The target, a TfoX N-terminal domain-containing protein (possibly one domain of it) from unclassified Candidatus Gracilibacteria: MKNQFPAFLEYFYYDILRDEARFSVKKLFGEWGIFENDKIFAICHDGEIFFRKNKFLDQSQENQFFYFGKGKKVFLPYFRVDEDIFEDFELLEKYISASVENKI

The starting binder, a 120-residue nanobody: EVQLVESGGGLVQAGGSLRLSCAASGFTYRIFMMYWYRQAPGKEREWVAAISSGGRTEYADSVKGRFTISRDNSKNTVYLQMNSLKPEDTAVYYCNVLLDIDPGDFRMYWGQGTQVTVSS

Computed backbone of the complex, before any changes:
């Protein structure tokens, strides 16, 4: 039973990914982490999905995820992704694979 | 060679208390998040509690007010103090951690579980 999923995360996890044997979500402090098996590949924050750094992403700082740690911005290597990729399964798989690469 | 070892489970009467421990070893990475999950017979594993590296805690509604998660950073150990136990708390309790392998490269690891049985 899911607990207080943001609406956009619910859409992404259940309607786009649609594979609970392969994917999971965990509440991170203030955000949600999205995992393929035991490796994180994305963060959901305020209705936006940020993928872990890969060659397909716009890696400008304005697209980069951050949070406040002890009053300071802490940037993580996660970047906003356009929802357009969600409708193209082959492209989505390339993004996911690229984000989890180097963890196998 | 990351290892998570849960302990402290056992048989207890309803209304009693138990303290679970999870000792993490075999790595040099920072522990980003530590969680407790539980799985009752015939049911799916469910989240119970979480604690961040900075000490912020969250609890499932079913245990809020009765369970307390805490950590000892010097021992890489997380605890779950379980008070006012109910038969419904009977389950295998699992420790789960997120290690920060490289900034933002979080990997999750599971312990083998410890049985908690609450008799009426």
């Amino acid at each position: 039973m899911k607990n207080q999923f943001p609406a956009f995360l619910e859409y992404f996890y259940y309607d786009i990914l649609r594979d609970e044997a392969r994917f999971s979500v965990k509440k991170l402090f203030g955000e949600w982490g999205i995992f393929e098996n035991d490796k994180i590949f994305a963060i959901c924050h305020d209705g936006e999905i940020f993928f872990r750094k890969n060659k397909f992403l716009d890696q400008s700082q304005e697209n980069q995820f951050f949070y406040f740690g002890k009053g300071k911005k802490v940037f993580l290597p996660y970047f906003r992704v356009d929802e357009d990729i969600f409708e193209d399964f082959e492209l989505l798989e390339k993004y996911i694979s690229a984000s989890v690469e180097n963890k196998i | 060679e990351v290892q998570l070892v849960e302990s402290g489970g056992g048989l207890v009467q309803a209304g009693g208390s138990l303290r679970l421990s999870c000792a993490a070893s075999g790595f040099t990475y920072r522990i980003f998040m530590m969680y407790w999950y539980r799985q009752a017979p015939g049911k799916e594993r469910e989240w119970v509690a979480a604690i961040s590296s900075g000490g912020r805690t969250e609890y499932a509604d079913s245990v809020k007010g009765r369970f307390t998660i805490s950590r000892d950073n010097s021992k890489n150990t997380v605890y779950l103090q379980m008070n006012s136990l109910k038969p419904e708390d009977t389950a295998v309790y699992y420790c789960n951690v997120l290690l920060d392998i490289d900034p933002g490269d979080f990997r999750m690891y599971w312990g083998q579980g410890t049985q908690v049985t609450v008799s009426s």

The site centers on the target's Lys26, Lys27, Leu28 and Phe29, with Phe35, Asp38, Lys39, Ile40, Arg52 and Tyr78 nearby. The nanobody meets it with all three CDR loops and one framework tyrosine, and CDR3 pairs its backbone with the target's at Asp38 and Ile40. Numbering runs sequentially along each chain, without an antibody scheme.

Every structure and binding effect described here is a computed prediction rather than a measurement. Each design mutates the working design, the best one so far, and is compared with it.

## Positions 98 and 104

What do two isoleucines do in CDR3? L98I replaces a leucine lying against the target's Lys26 and Phe35, and G104I a glycine whose backbone hydrogen-bonds to the target's Tyr78. Predicted binding is reduced, so the starting nanobody stays. Ile98 loses Phe35, while the binder's Ile104 keeps the bond and adds packing on Leu76 and Tyr78. The extra contact does not pay off, and either mutation could be responsible.

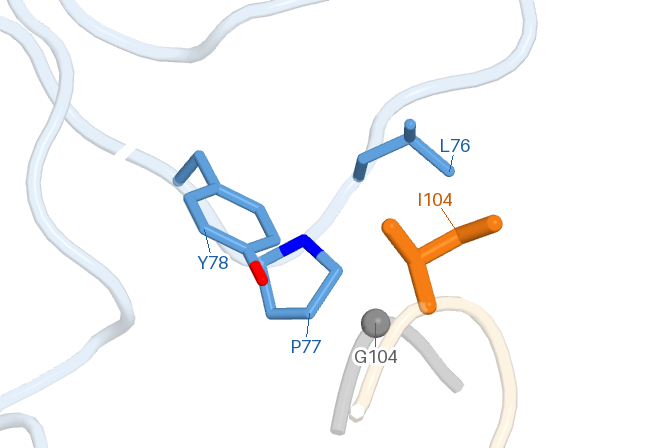
G104I beside the target's Leu76, Pro77 and Tyr78, with the old side chain gray, the new one orange and target residues blue. The close-ups each come from a single predicted structure, whose polar contacts are dashed; only those that persist from model to model count as bonds in the text.

## Positions 58, 96 and 108

How do E58Q, N96V and M108L fare together? Glu58 grazes the target's Lys27, Asn96 hydrogen-bonds to its Lys26, and Met108 rests on its Lys26, Phe35 and Asp38. The trio underperforms in silico and is dropped. Gln58 reaches Phe29 and Leu108 keeps methionine's contacts, but Val96 cannot accept a hydrogen bond, and the binder's Tyr37 also loses its bond to Lys26. Depriving that lysine of polar partners is the likely cost.

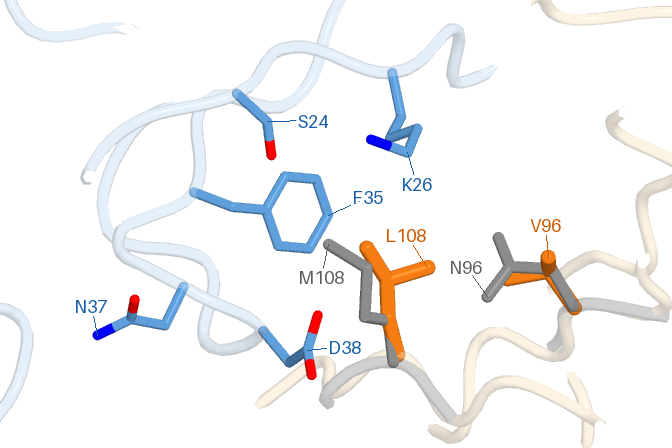
M108L and N96V near the target's Lys26, Phe35 and Asp38.

## Positions 35 and 56

What follows from Y35Q with R56I? The binder's Tyr35 packs against the target's Lys26 and hydrogen-bonds to the Lys27 backbone, while Arg56 leans on the target's Phe29. The pair is predicted to be severely damaging and is discarded. No reliable binding pose emerges, so there are no new contacts to read. Losing the ring, the arginine or both may unseat the nanobody.

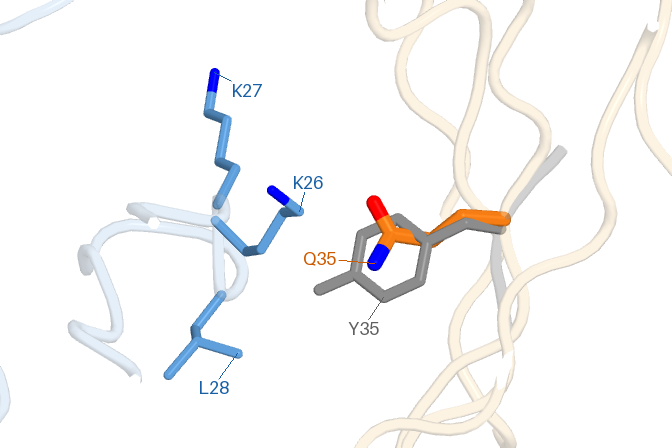
Y35Q beside the target's Lys26, Lys27 and Leu28.

## Positions 33 and 106

Do smaller side chains suit these two spots? M33A trims a methionine that only brushes the target's Lys27, Leu28 and Phe29, and F106L replaces a ring that packs on the target's Ile40 and shares a backbone hydrogen bond with it. Predicted binding is improved, and this becomes the working design. Leu106 keeps both Ile40 contacts and adds Leu28 and Phe35. Ala33 just grazes Phe29, and the binder's Ala50 now packs on that ring. Less bulk may let the surfaces settle together, though the credit is shared.

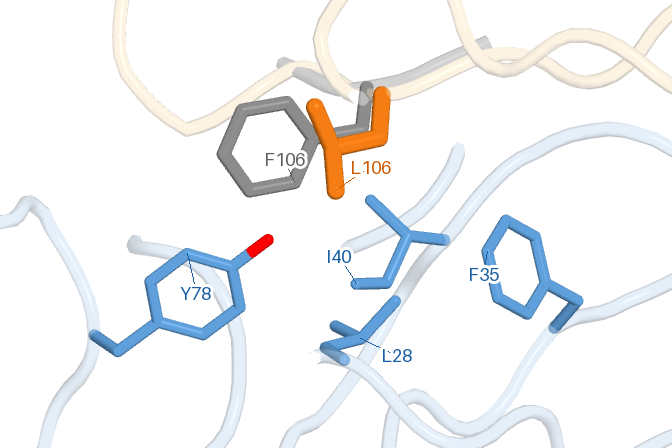
F106L among the target's Leu28, Phe35, Ile40 and Tyr78.

## Positions 32 and 35

What happens with F32L and Y35F in CDR1? Phe32 sits on the target's Leu28, and Tyr35 uses its hydroxyl to bond with the target's Lys27 backbone. This design underperforms badly in silico and is set aside. Its pose is too uncertain to interpret. Phenylalanine cannot make the tyrosine's hydrogen bond, but the loss of the ring at 32 may matter as much.

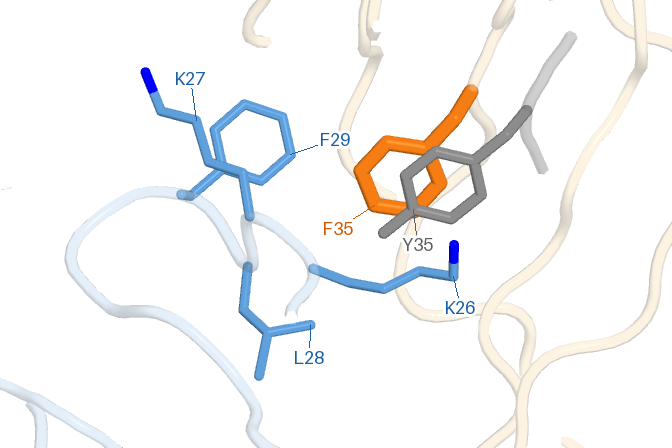
Y35F next to the target's Lys26, Lys27, Leu28 and Phe29.

## Positions 32 and 56

How about F32I with R56M? Phe32 covers the target's Leu28, and Arg56 now both packs on the target's Phe29 and hydrogen-bonds to its backbone. Predicted binding is sharply reduced, so neither is kept. Ile32 makes no lasting contact, and Met56 retains only the packing. The binder's Leu106 also slips off Leu28, suggesting that this hydrophobic patch has loosened.

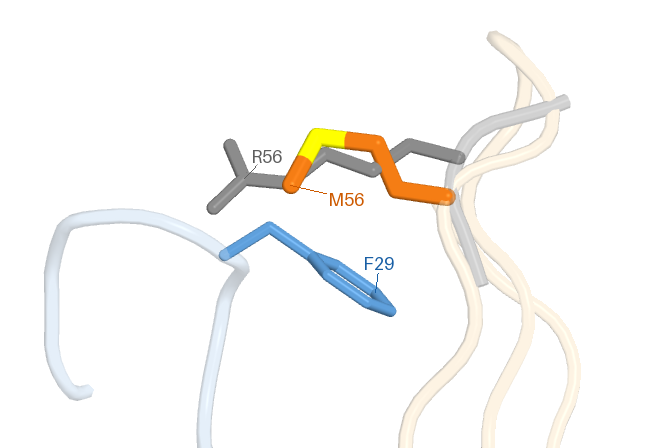
R56M beside the target's Phe29.

## Positions 56 and 96

What do two tryptophans bring? R56W and N96W replace hydrogen-bond partners of the target's Phe29 backbone and Lys26, respectively. They are predicted to be highly damaging and go no further. Each ring packs on its target residue, but both bonds vanish, as do those from the binder's Tyr35 and Tyr37. Bulk seems a poor substitute for this polar network.

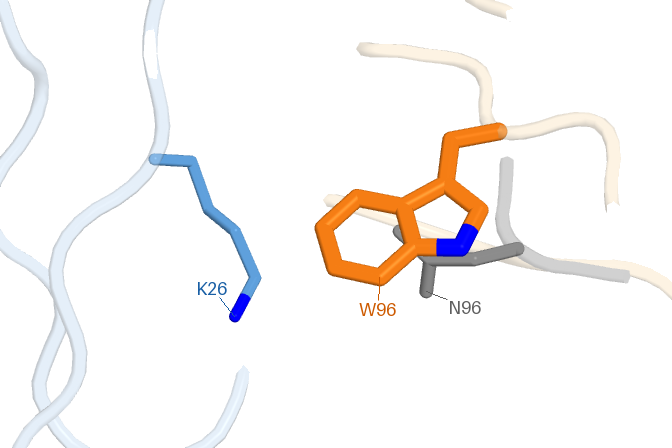
N96W beside the target's Lys26.

## Positions 30, 101 and 102

Do residues outside the interface matter? R30K, I101L and D102G change three positions with no persistent target contact. The combination is predicted to be advantageous, and all three enter the working design. The new residues stay clear of the target too, although the binder's Trp47 gains packing on Lys27. Glycine might ease the bend of CDR3, but the contacts do not really explain the gain.

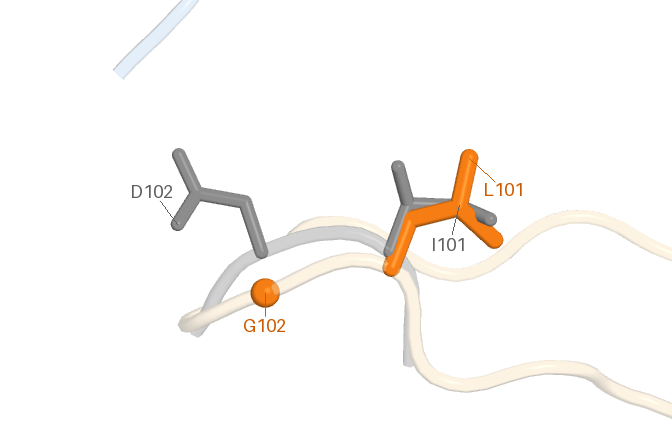
D102G and I101L, with no target residue close enough to be drawn.

## Positions 32 and 106

What is the effect of F32P with L106F? Both old residues touch the target's Leu28, and Leu106 also holds its Ile40. Predicted binding is greatly reduced, and the working design stands. No dependable pose is found. Phenylalanine at 106 was compatible with the starting pose, so suspicion falls more on proline, which removes a ring and constrains the CDR1 backbone.

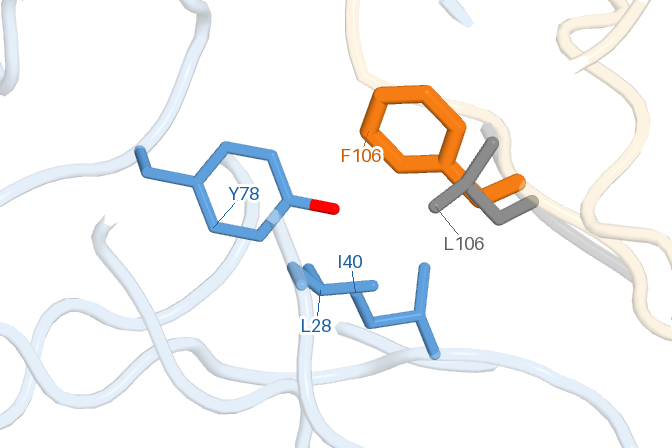
L106F near the target's Leu28, Ile40 and Tyr78.

## Positions 98 and 104 again

How do L98V and G104A compare with the earlier isoleucines? Leu98 touches the target's Lys26 and Phe35, and the Gly104 backbone now bonds to the target's Arg52 and Tyr78. The pair outperforms the working design in silico and replaces it. Val98 keeps only Lys26, while Ala104 gives up Arg52 but both bonds to and packs on Tyr78. The isoleucines also traded Phe35 for Tyr78 packing, so the difference may lie in smaller size or in the mutations adopted since.

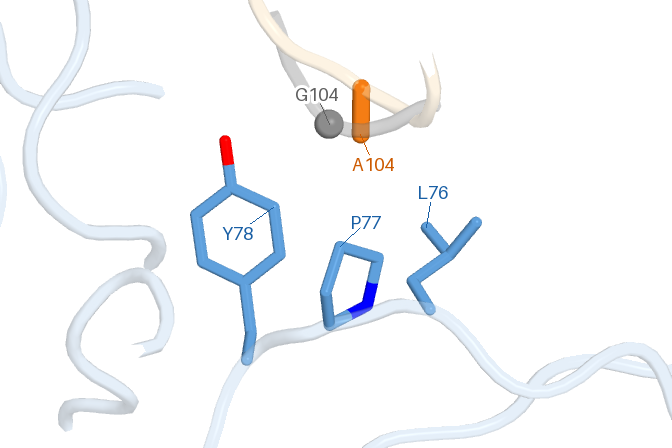
G104A beside the target's Leu76, Pro77 and Tyr78.

## Positions 32 and 96

What comes of F32L with N96Q? Phe32 rests on the target's Leu28, and Asn96 bonds to its Lys26. The design falls far behind in silico and is abandoned. Gln96 preserves the hydrogen bond and adds packing, whereas Leu32 shifts from Leu28 to Phe29. That points toward position 32, without clearing the longer amide.

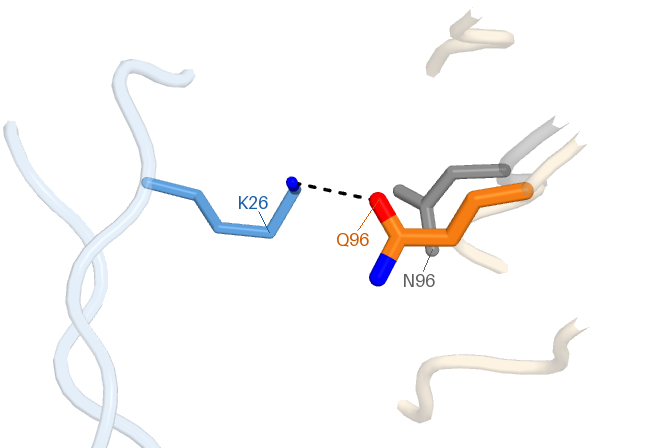
N96Q beside the target's Lys26.

## Positions 52 and 56

How does CDR2 respond to S52P and R56H? The binder's Ser52 and Arg56 both lie against the target's Phe29. The change is predicted to be damaging and is not retained. Pro52 maintains its contact, but His56 hardly reaches the ring. Histidine may be too short, or proline may reshape the loop.

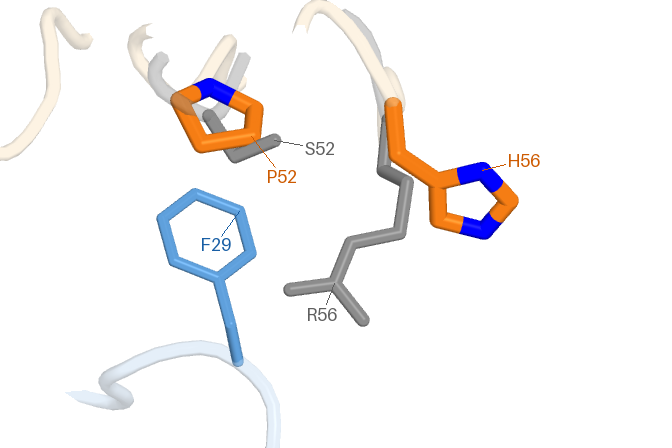
S52P and R56H around the target's Phe29.

## Positions 103 and 108

What do P103Y and M108E do? Pro103 sits on the target's Pro77, and Met108 lies across its Lys26, Phe35 and Asp38. The pair is predicted to be tolerated, with binding about unchanged, so the working design stays. Tyr103 exchanges Pro77 for the target's Ile104 and bonds through its backbone to Arg52. Glu108 keeps methionine's contacts and adds a salt bridge to Lys26. The cost of placing a charge near Phe35 and Asp38 may offset that bridge.

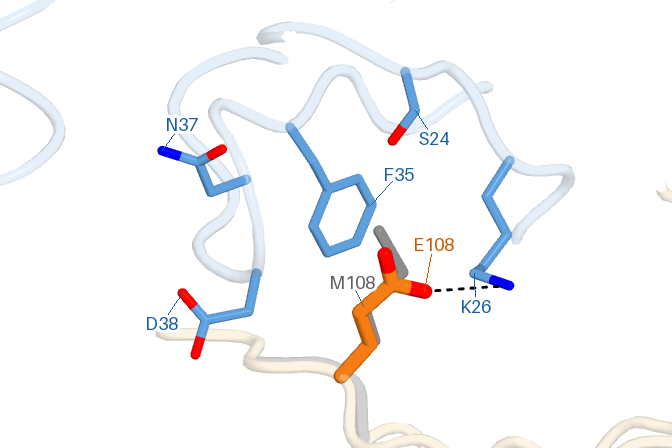
M108E near the target's Lys26, Phe35 and Asp38.

## Positions 98 and 103

What if P103Y is paired with V98Y instead? Val98 touches the target's Lys26, and Pro103 its Pro77. Predicted binding is reduced, and both are left behind. Tyr103 packs on the target's Pro77 and Ile104. Tyr98 spreads over Lys26, Leu28 and Phe35, while the binder's Tyr35 and Tyr37 lose their hold on Lys26. Since P103Y was tolerated in the previous pairing, crowding by Tyr98 is the likelier cause.

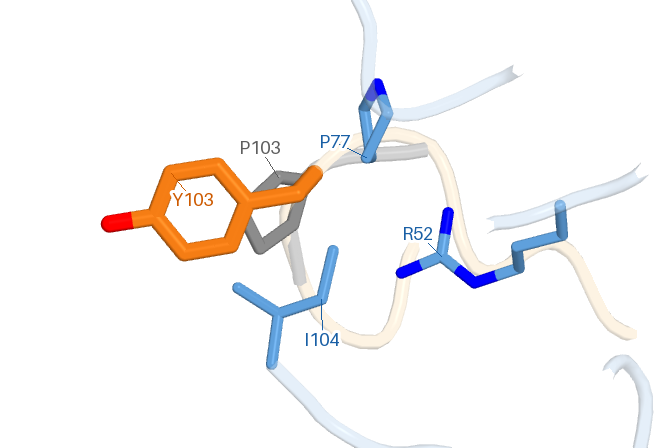
P103Y near the target's Arg52, Pro77 and Ile104.

## Positions 32 and 51

Does methionine suit these positions? F32M replaces the ring on the target's Leu28, and I51M a residue that skims its Phe29. The pair is predicted to be very damaging and is rejected. Met51 remains peripheral, while Met32 finds no stable contact. Hydrophobicity alone seems insufficient at 32, where the ring's shape may count.

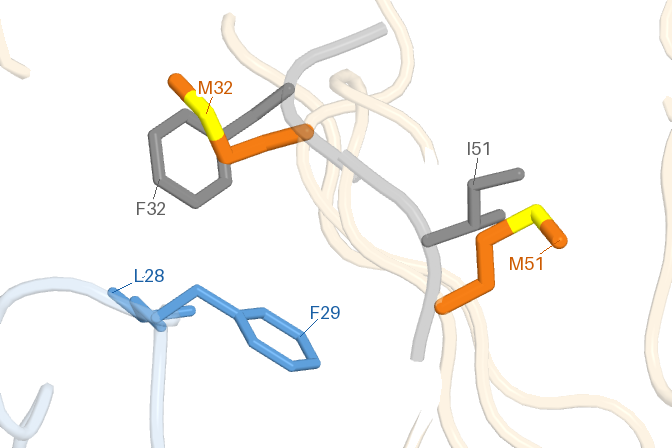
F32M and I51M near the target's Leu28 and Phe29.

## Positions 51 and 58

What about I51D with E58F? Ile51 lightly touches the target's Phe29, and Glu58 now packs against it. In silico, the design underperforms by a wide margin and is dropped. Neither new residue holds a target contact, and the binder's Ala50 loses Phe29 too. Position 51 usually faces a nanobody's core, so a charge there may distort CDR2.

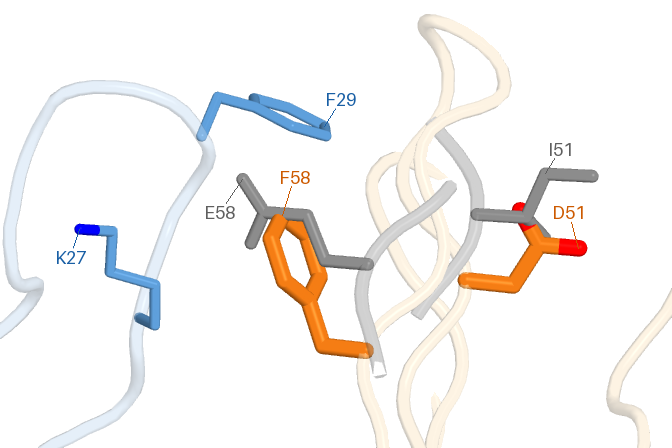
E58F and I51D near the target's Lys27 and Phe29.

## Positions 96 and 103

How does N96W behave alongside P103L? Asn96 hydrogen-bonds to the target's Lys26, and Pro103 rests on its Pro77. Predicted binding is reduced, leaving the working design in place. Leu103 only grazes Arg52 and Pro77. Trp96 packs on Lys26 and Leu28, but Lys26 again loses its bonds to binder positions 96 and 37, probably the main cost.

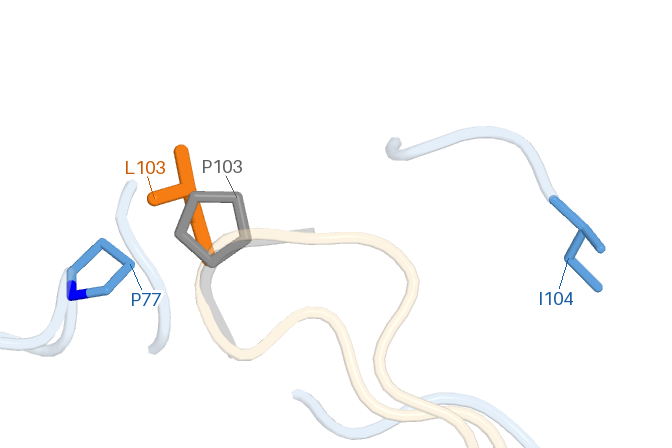
P103L near the target's Pro77 and Ile104.

## What this target wants

The best design carries R30K, M33A, L98V, I101L, D102G, G104A and F106L. It far outperforms the start in silico, with a confidently predicted interface.

Its sequence: EVQLVESGGGLVQAGGSLRLSCAASGFTYKIFAMYWYRQAPGKEREWVAAISSGGRTEYADSVKGRFTISRDNSKNTVYLQMNSLKPEDTAVYYCNVVLDLGPADLRMYWGQGTQVTVSS

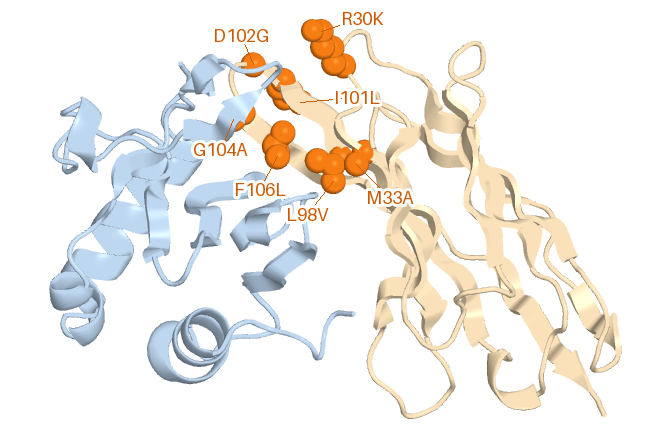
The final complex, with the target pale blue, the binder pale orange and side chains that differ from the start as orange spheres.

Because mutations always came in groups, each preference is an inference. Around the target's Lys26, the predictions favor hydrogen-bond partners at binder positions 37 and 96, here tyrosine and asparagine, with Tyr35 packing alongside and bonding to the Lys27 backbone. For the target's Leu28 they favor the binder's Phe32, and for its Phe29 a cradle of Ala33, Ala50, Ser52, Arg56 and Glu58.

In CDR3, they favor compact hydrophobic side chains: Val98 on the target's Lys26, Ala104 on its Tyr78, and Leu106 between its Leu28 and Ile40. Backbone bonds from binder positions 106 and 108 to Ile40 and Asp38 hold the loop, and the side chains at 103 and 108 appear to have some latitude.

The predictions argue against replacing the binder's Phe32, Tyr35 or Arg56, putting a charge at 51, or adding large rings at 96 or 98 that gain packing at the expense of the hydrogen bonds to the target's Lys26.